Student: The target is phosphoribosyl-ATP pyrophosphatase from Coriobacteriia: MGVRTANVQDGNIGQTMEGLAATIHGRREASPEASYTAKLLQGEEDSLLKKVIEEAGEVVMACKDNDRDHIRYEAGDLVYHLLVVLERYGVTIDELAGELNARMK

The starting antibody Fv is: VH: EVQLVESGGGLVQPGGSLRLSCAASGYTFSDYAINWVRQAPGKGLEWVGRIETNDGDTQYSGKFKGRFTISADTSKNTAYLQMNSLRAEDTAVYYCARDFLYSGSLRGVWGQGTLVTVSS VL: DIQMTQSPSSLSASVGDRVTITCRSSQSYTDDFPIYYIEWYQQKPGKAPKLLIYKNFNLQSGVPSRFSGSGSGTDFTLTISSLQPEDFATYYCFQYLLDSNTFGQGTKVEIK

The predicted pose of the binder on its target:
Amino acid sequence: MGVRTANVQDGNIGQTMEGLAATIHGRREASPEASYTAKLLQGEEDSLLKKVIEEAGEVVMACKDNDRDHIRYEAGDLVYHLLVVLERYGVTIDELAGELNARMK
Amino acid sequence: EVQLVESGGGLVQPGGSLRLSCAASGYTFSDYAINWVRQAPGKGLEWVGRIETNDGDTQYSGKFKGRFTISADTSKNTAYLQMNSLRAEDTAVYYCARDFLYSGSLRGVWGQGTLVTVSS
Amino acid sequence: DIQMTQSPSSLSASVGDRVTITCRSSQSYTDDFPIYYIEWYQQKPGKAPKLLIYKNFNLQSGVPSRFSGSGSGTDFTLTISSLQPEDFATYYCFQYLLDSNTFGQGTKVEIK
Repeated sequence: MGVRTANVQDGNIGQTMEGLAATIHGRREASPEASYTAKLLQGEEDSLLKKVIEEAGEVVMACKDNDRDHIRYEAGDLVYHLLVVLERYGVTIDELAGELNARMK
Repeated sequence: EVQLVESGGGLVQPGGSLRLSCAASGYTFSDYAINWVRQAPGKGLEWVGRIETNDGDTQYSGKFKGRFTISADTSKNTAYLQMNSLRAEDTAVYYCARDFLYSGSLRGVWGQGTLVTVSS
Repeated sequence: DIQMTQSPSSLSASVGDRVTITCRSSQSYTDDFPIYYIEWYQQKPGKAPKLLIYKNFNLQSGVPSRFSGSGSGTDFTLTISSLQPEDFATYYCFQYLLDSNTFGQGTKVEIK
């Protein structure tokens, strides 16, 4: 049986998001030939923006399959690309947290 | 039920033209891209191109020297593949396949294919 | 364009065999957050291709669990853990990284 991601363990989403955002930030000047993240940050704008739509579609398909592991996998891909968008346009993860906190009140 | 049905295949002489149709039903046509894929007899699959049905944006394999044009008519829920200056090597079964807009995947629904034969 | 080189071109196997088909990309997919835009398709004569695996690891709904995808970097593998009579077909890898869409040339799996 194929395994999407080995050794998945629950974690702290805040710490994980913060760490992933920092990794993405560190790739802003990396070589596009060596880093997919750098390619997204430095390449054609629409190539990155279209990935958000593509991964959102994958989440929808996973939900229609009623497959929790698949939903988790595609949600991770979507979150990753959203964080790359934030980096490319200079919006920090702390600014995103501020937006959400303001609305939860 | 989601369906894609290709039509318009047939026998055509070299240098001729043919327009294939991909008729879609069972879903909102403008929410999905349509891809064209071909397969020559006894050969492998080859991606031809796609159209984003919402805005008409197209992308093509570089192999087709501008001879093929993909279009869509949202009022008819139909995508088209216009093939010009046909050659013997264009003989193939032509499939259409859909996936979400801006997806490069061919995961979605495929049609049954339509055969184009280019022969004198 | 990204090239996908598939091997072998054909193979002969018996029911119950473990079958491995590989696909090599001309461009690496290794990254800090790996996402592999790799699909595997099965095709029987006279039929449209059928998706087996998407994003390298994900089994399509309705596909038997004996099919799996693996690999990273440039090398990707479709594995059939115990070949069944209905698995004799041609298999294709497909990649769709950033508007570059390419099939491998195919691998025919035949009964021994």

How does it sit?

Tutor: Every structure and binding outcome here is computed, not measured. Binder residues carry HC or LC for heavy or light chain, numbered sequentially along each; unprefixed residues are the target's.

The Fv lies across a mostly helical surface. In CDR-L1, LC F33 rests against L20, G76 and Y80, while LC Y37 hydrogen-bonds to Y36, E55 and H81. In CDR-L2, LC K55 forms salt bridges with E55, E74 and D77. CDR-H3 covers the helix from K50 to M61.

Student: We begin with LC F33W and LC I35V, where the isoleucine touches D77 and Y80. How do they alter recognition?

Tutor: Predicted recognition improves, and this becomes the baseline. LC W33 keeps the phenylalanine's contacts and hydrogen-bonds to D77, while LC V35 meets Y36. The indole's NH plausibly suits this partly polar site, though either edit could be responsible.

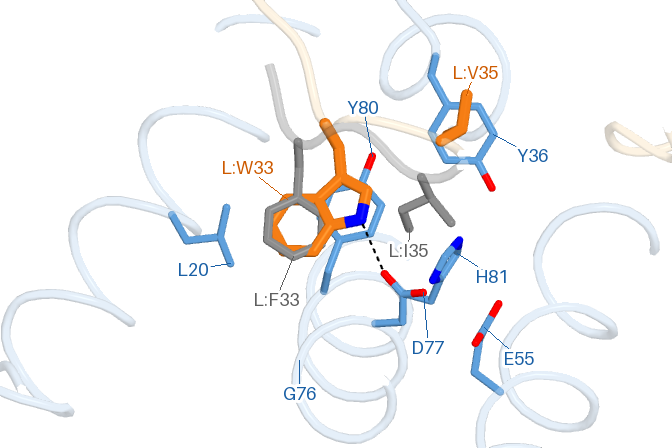
LC F33W and LC I35V, old side chains gray and new ones orange, with target residues including L20, Y36, D77 and Y80 in blue. In every panel, a dashed line is a polar contact in that particular model; a bond that most other predictions lack is treated as absent in the text.

Student: Imagine adding HC S103A and LC Y96L. The serine hydrogen-bonds to E54, which the CDR-L3 tyrosine grazes. How would affinity compare?

Tutor: Predicted affinity is comparable, so the baseline stays. The alanine only brushes E54 and the leucine has no lasting contact. Those interactions seem dispensable, or a new HC E52 salt bridge to K50 compensates.

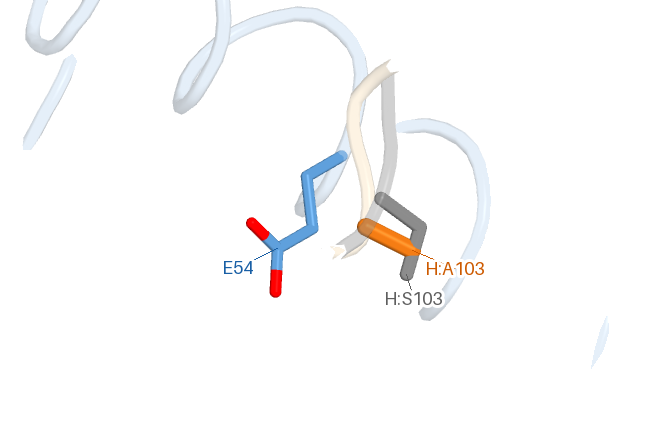
HC S103A beside target E54.

Student: In CDR-L2, LC N58 hydrogen-bonds to R4 and touches H70, while LC L59 has no regular partner. How do LC N58Y and LC L59G change affinity?

Tutor: They are predicted to lower it sharply. LC Y58 lies against H70 and Y73 without the R4 bond. That loss may matter, and glycine may loosen the loop.

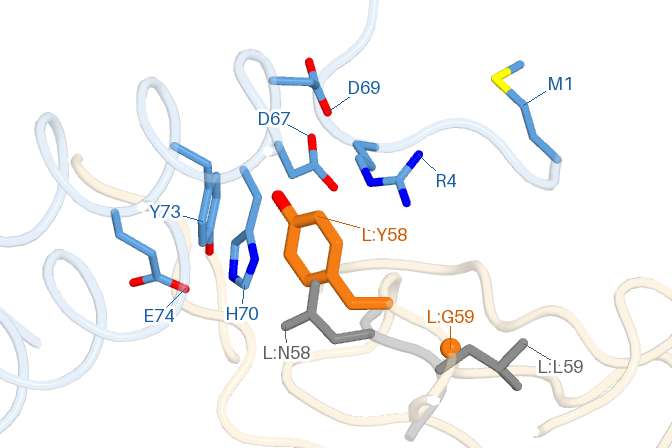
LC N58Y and LC L59G with target R4, H70 and Y73.

Student: This round combines LC D32P, LC W33F, LC Y36N and LC N58T. In the baseline, the aspartate bonds with R27 and S35 through T37, and the tyrosine touches Y73. Upgrade or downgrade?

Tutor: A predicted downgrade. LC P32 meets L20 and Y80, LC F33 keeps only Y80, LC N36 hydrogen-bonds to Y73, and LC T58 preserves the asparagine's contacts. A rearranged CDR-L1 lacking the tryptophan's D77 bond may be the cost.

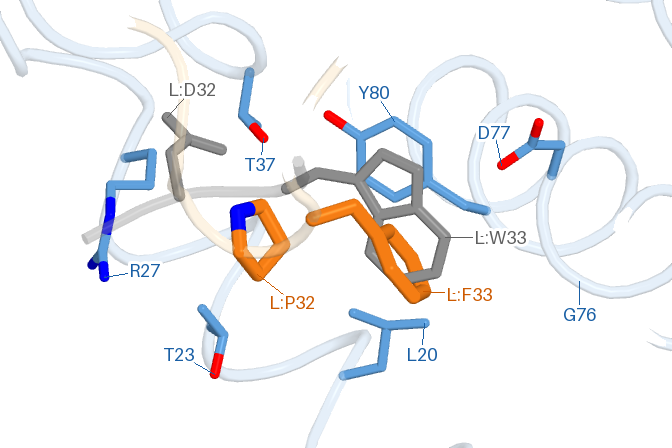
LC D32P and LC W33F with target L20, R27, D77 and Y80.

Student: HC Y102 rests on K50 and I53, and HC R107 pairs with E58. Tell me whether HC Y102H with HC R107N affects binding.

Tutor: It seems to: modelled binding weakens greatly. The histidine keeps only I53, the asparagine skims M61 and H70, and the binder shifts. Reduced packing and the missing salt bridge probably undermine CDR-H3's hold.

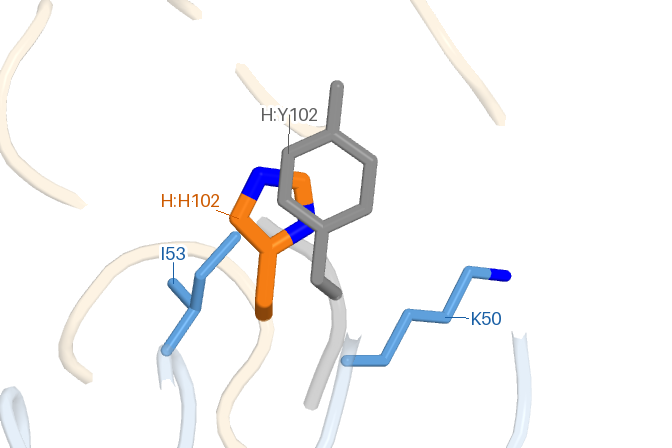
HC Y102H with target K50 and I53.

Student: LC Y37 now bonds to K51 as well as Y36, E55 and H81, and LC N58 holds R4. True or false: with LC Y37S and LC N58D, the binder falls short of the baseline.

Tutor: True, it is predicted to bind less well. Serine looks too short for that network. LC D58 bonds with R4 and H70 but sits near E74, which may repel it, and LC K55 loses its D77 bridge.

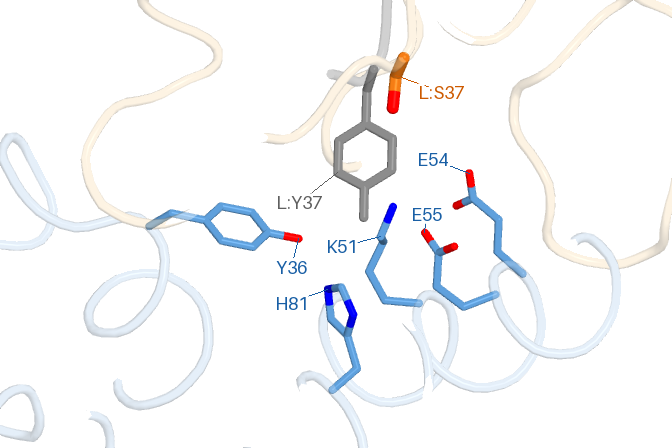
LC Y37S with target Y36, K51, E55 and H81.

Student: LC F57 lies along G2, V3 and R4, while LC L59 is unengaged. How do LC F57W and LC L59F alter recognition?

Tutor: Computed recognition worsens. The tryptophan covers the same stretch and the phenylalanine reaches M1, but LC N58 loses its R4 bond. Extra bulk may disturb the fit at the target's N-terminus.

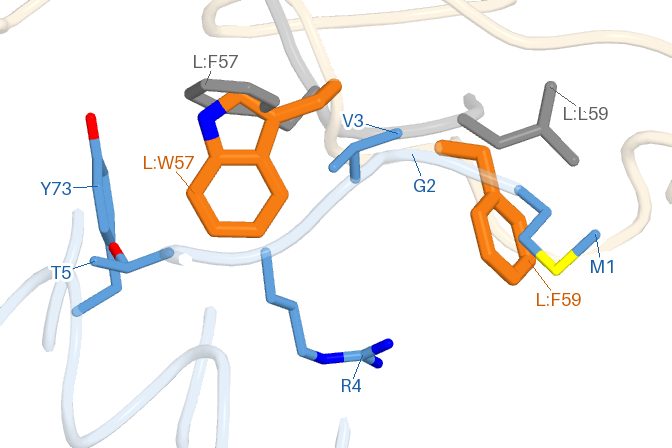
LC F57W and LC L59F with target M1 through T5 and Y73.

Student: Suppose only LC V35L and LC Y36W separate a variant from the baseline. The old residues touch target Y36 and Y73, respectively. How would affinity compare?

Tutor: Lower affinity is expected. Both contacts persist and the tryptophan adds R4, but neighbouring LC Y37 loses its bonds to K51 and E55. The larger residues may nudge it out of place.

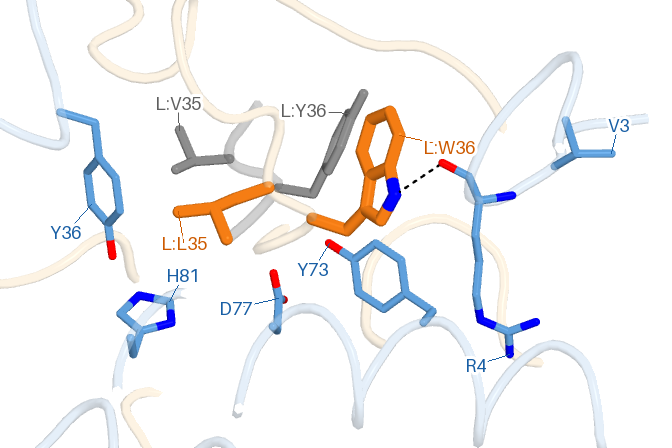
LC V35L and LC Y36W with target R4, Y36 and Y73.

Student: How do LC F57R and LC L98E change affinity? The phenylalanine lines the target's N-terminus, and the CDR-L3 leucine nestles among Y36, K39, L40 and K51.

Tutor: They probably lower it, by the prediction. The arginine finds no stable partner, the glutamate pairs with K39, and the binder moves. That salt bridge apparently cannot replace the packing lost at both sites.

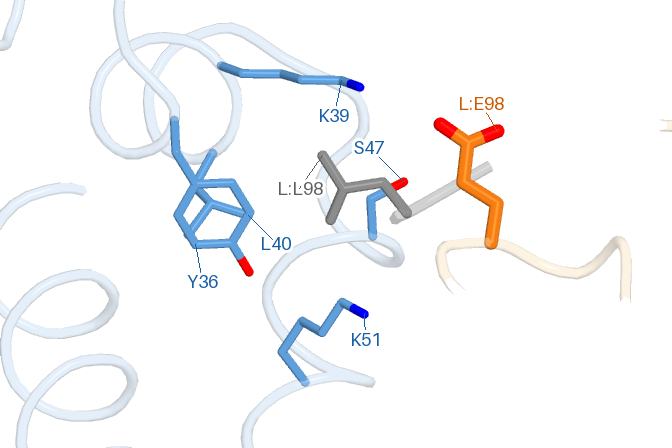
LC L98E with target Y36, K39, L40 and K51.

Student: Next come HC F100P, HC G104P, LC W33F and LC N58R. The old HC residues touch M61 and graze E54, respectively; the LC pair bond to D77 and R4. Upgrade or downgrade?

Tutor: A large predicted downgrade. Neither proline engages the target, LC F33 packs without the D77 bond, and LC R58 trades R4 for D67. Prolines may distort CDR-H3, but no edit can be singled out.

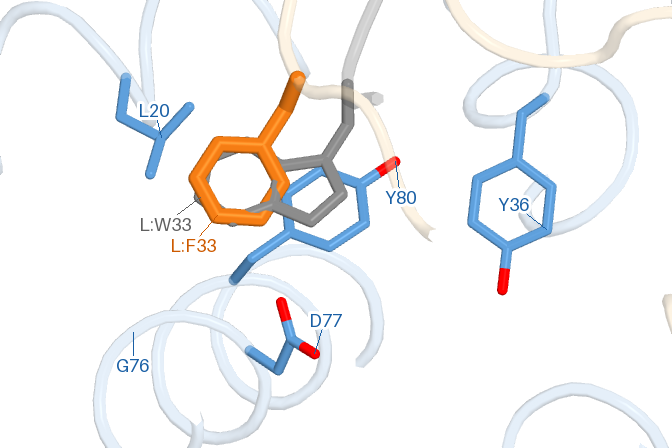
LC W33F with target L20, G76, D77 and Y80.

Student: HC S105 has no settled contact, and LC V35 touches Y36. Do HC S105Y and LC V35M affect binding?

Tutor: Apparently so: predicted binding weakens. The tyrosine gains M61 and the methionine retains Y36, so the contacts leave this unexplained.

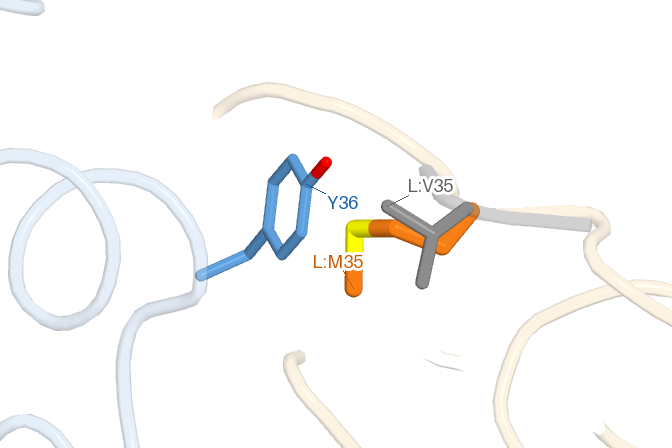
LC V35M beside target Y36.

Student: HC D57, in CDR-H2, grazes K50 in the baseline, and LC D32 has its network around R27. True or false: HC D57R with LC D32Q binds less well.

Tutor: True, far less well in the prediction. No reliable placement emerges, so new contacts can't be read. Arginine near K50 might be repelled, but that is conjecture.

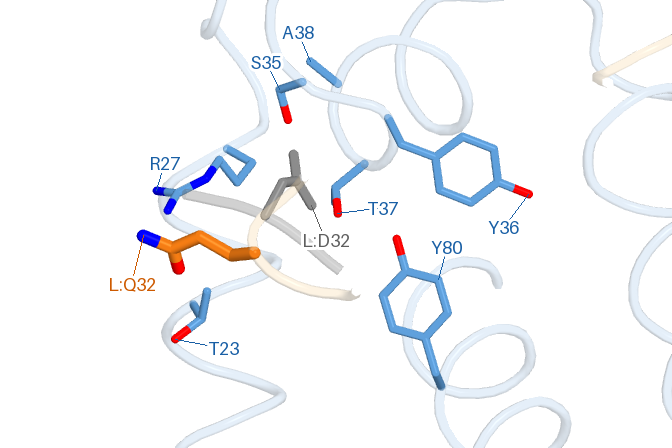
LC D32Q with target R27, S35, Y36 and T37.

Student: How do HC Y102L and LC Y29F alter recognition? The first tyrosine lies on K50 and I53; the second skims E33 through Y36, and K39.

Tutor: Modelled recognition worsens. The leucine keeps both partners, while the phenylalanine has no persistent contact. Leucine may cover the helix less well than tyrosine, though the contacts say little.

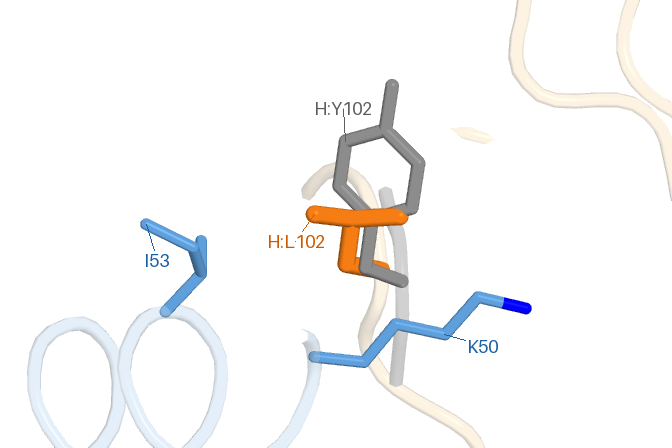
HC Y102L with target K50 and I53.

Student: Imagine LC F57G and LC L59M, replacing the ring along G2 to R4 and the unengaged leucine. How would affinity compare?

Tutor: Predicted affinity is lower. Both new residues merely brush the N-terminus, the binder shifts, and LC N58 loses its R4 bond. With tryptophan and arginine variants also losing, phenylalanine seems to fit best, although none was tried alone.

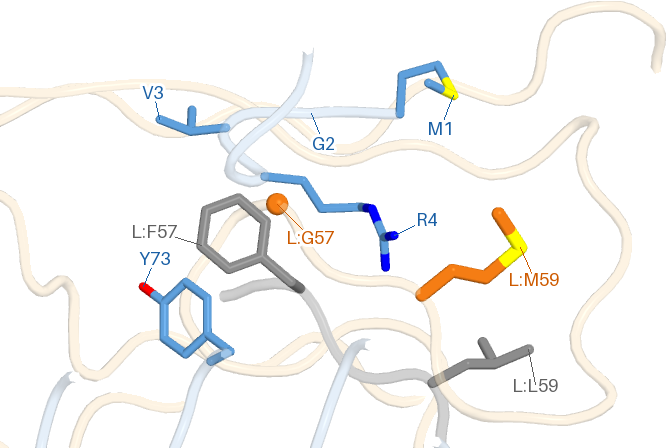
LC F57G and LC L59M with target M1 through R4 and Y73.

Student: LC S28 lightly touches E33 and A34, as LC Y96 does E54. How do LC S28A and LC Y96Q change affinity?

Tutor: They are expected to leave it about unchanged, and the baseline stays. Neither new residue holds a contact, suggesting those glancing touches contribute little.

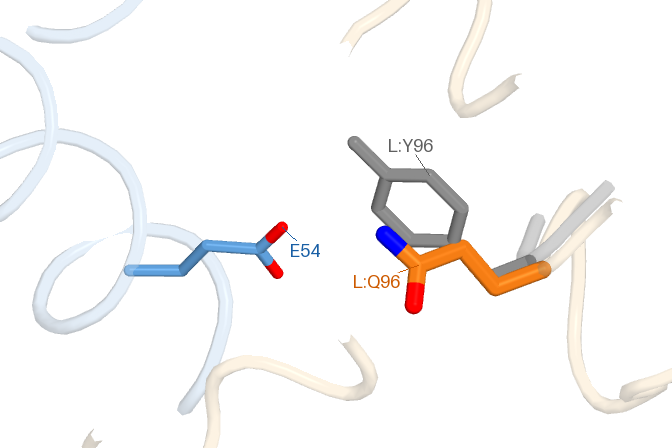
LC Y96Q with target E54.

Student: LC T30 shares a backbone hydrogen bond with A34, and LC N58 bonds to R4. Is LC T30E with LC N58R an upgrade or a downgrade?

Tutor: A computed downgrade. The glutamate hardly reaches A34, and the arginine keeps only H70. Losing those bonds is a plausible cause, and arginine is an unlikely partner for positively charged R4.

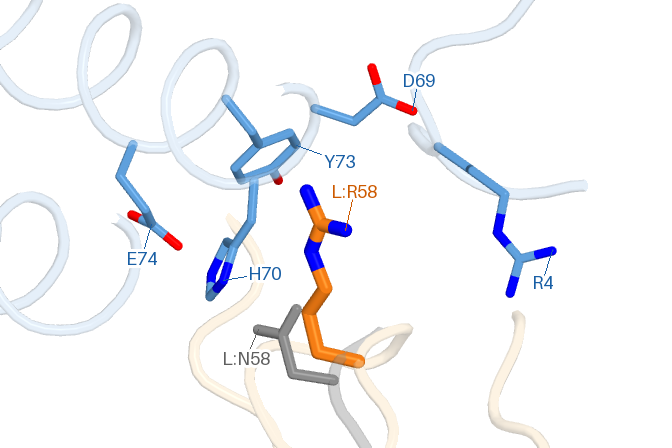
LC N58R with target R4, H70 and E74.

Student: HC F100 leans on M61, and LC D32 bonds with R27 and S35 through T37. Tell me whether HC F100R with LC D32V affects binding.

Tutor: It seems to: predicted binding improves, giving a new baseline. HC R100 still meets M61 while adding a salt bridge to E58 and a hydrogen bond to E54's backbone. HC G104 also bonds to E54. LC V32 exchanges the polar network for packing against T23 and R27. Arginine plausibly suits this spot, offering a long stem for methionine and charge for glutamate, but the edits share the credit.

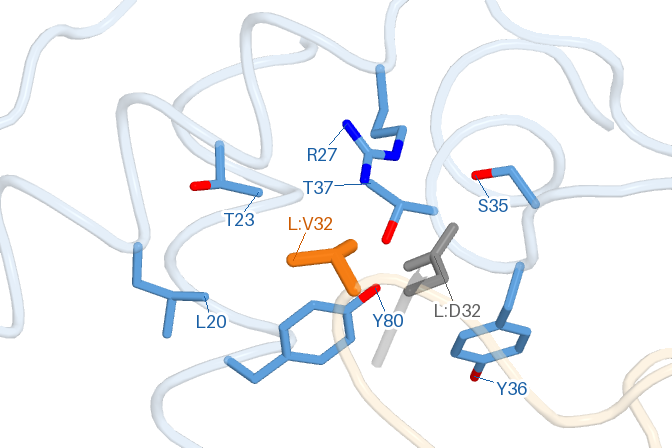
LC D32V with target T23, R27, S35 and T37.

Student: Now take HC D31S, HC D99S, HC S105G and LC T30D. In this baseline HC S105 grazes E54, and the others lack stable contacts. True or false: the binder no longer binds as well.

Tutor: False; it is predicted to bind better, and these edits are kept. None of the new residues steadily touches the target. Elsewhere, LC W33 adds packing against D77, LC Y37 regains its K51 bond and LC N58 bonds to H70, while HC S103 loses its E54 bond. The benefit is presumably indirect, perhaps from loop shape or less negative charge near an acidic surface.

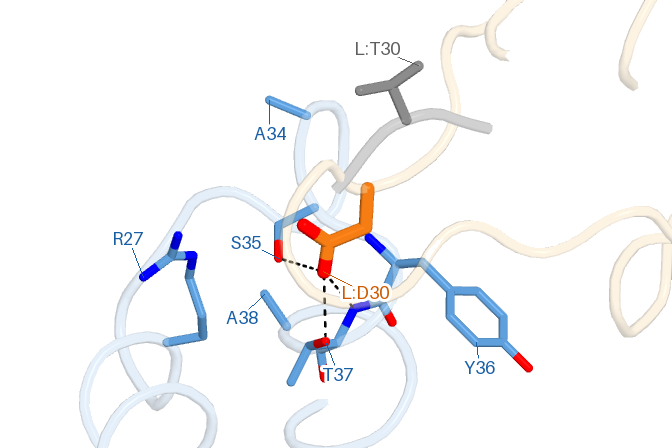
LC T30D with target R27 and A34 through A38.

Student: Which design is best overall?

Tutor: That last one, with a confidently modelled interface and far better predicted binding than the start. It carries HC D31S, HC D99S, HC F100R, HC S105G, LC T30D, LC D32V, LC F33W and LC I35V: VH: EVQLVESGGGLVQPGGSLRLSCAASGYTFSSYAINWVRQAPGKGLEWVGRIETNDGDTQYSGKFKGRFTISADTSKNTAYLQMNSLRAEDTAVYYCARSRLYSGGLRGVWGQGTLVTVSS VL: DIQMTQSPSSLSASVGDRVTITCRSSQSYDDVWPVYYIEWYQQKPGKAPKLLIYKNFNLQSGVPSRFSGSGSGTDFTLTISSLQPEDFATYYCFQYLLDSNTFGQGTKVEIK

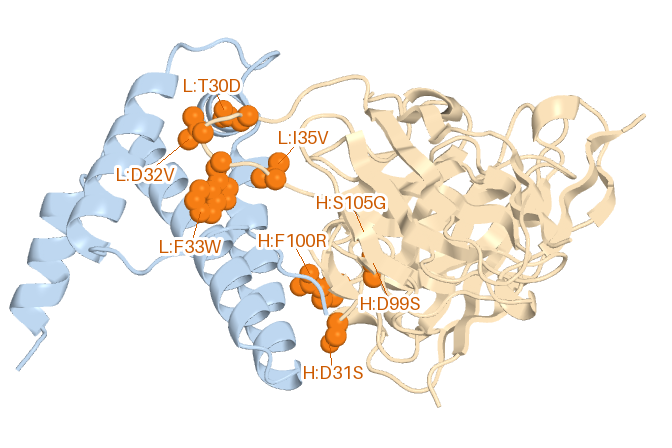
The whole final complex, target pale blue and binder pale orange, with side chains that differ from the start as orange spheres.

Student: So what does this target want from a binder?

Tutor: The predictions favor positive charge facing its acidic helices: HC R100 and HC R107 at E58, and LC K55 among E55, E74 and D77. They favor aromatics that also hydrogen-bond, with LC W33 at D77 and LC Y37 at K51 and E55. Packing comes from HC Y102 on K50 and I53, LC F57 on R4, and LC L98 on Y36 and K39, while compact, polar LC N58 bonds to R4.

They disfavor enlarging LC V35, bulky residues at LC 58, prolines in CDR-H3, and replacing the well-seated aromatics. Since every round combines edits, each of these preferences remains an inference.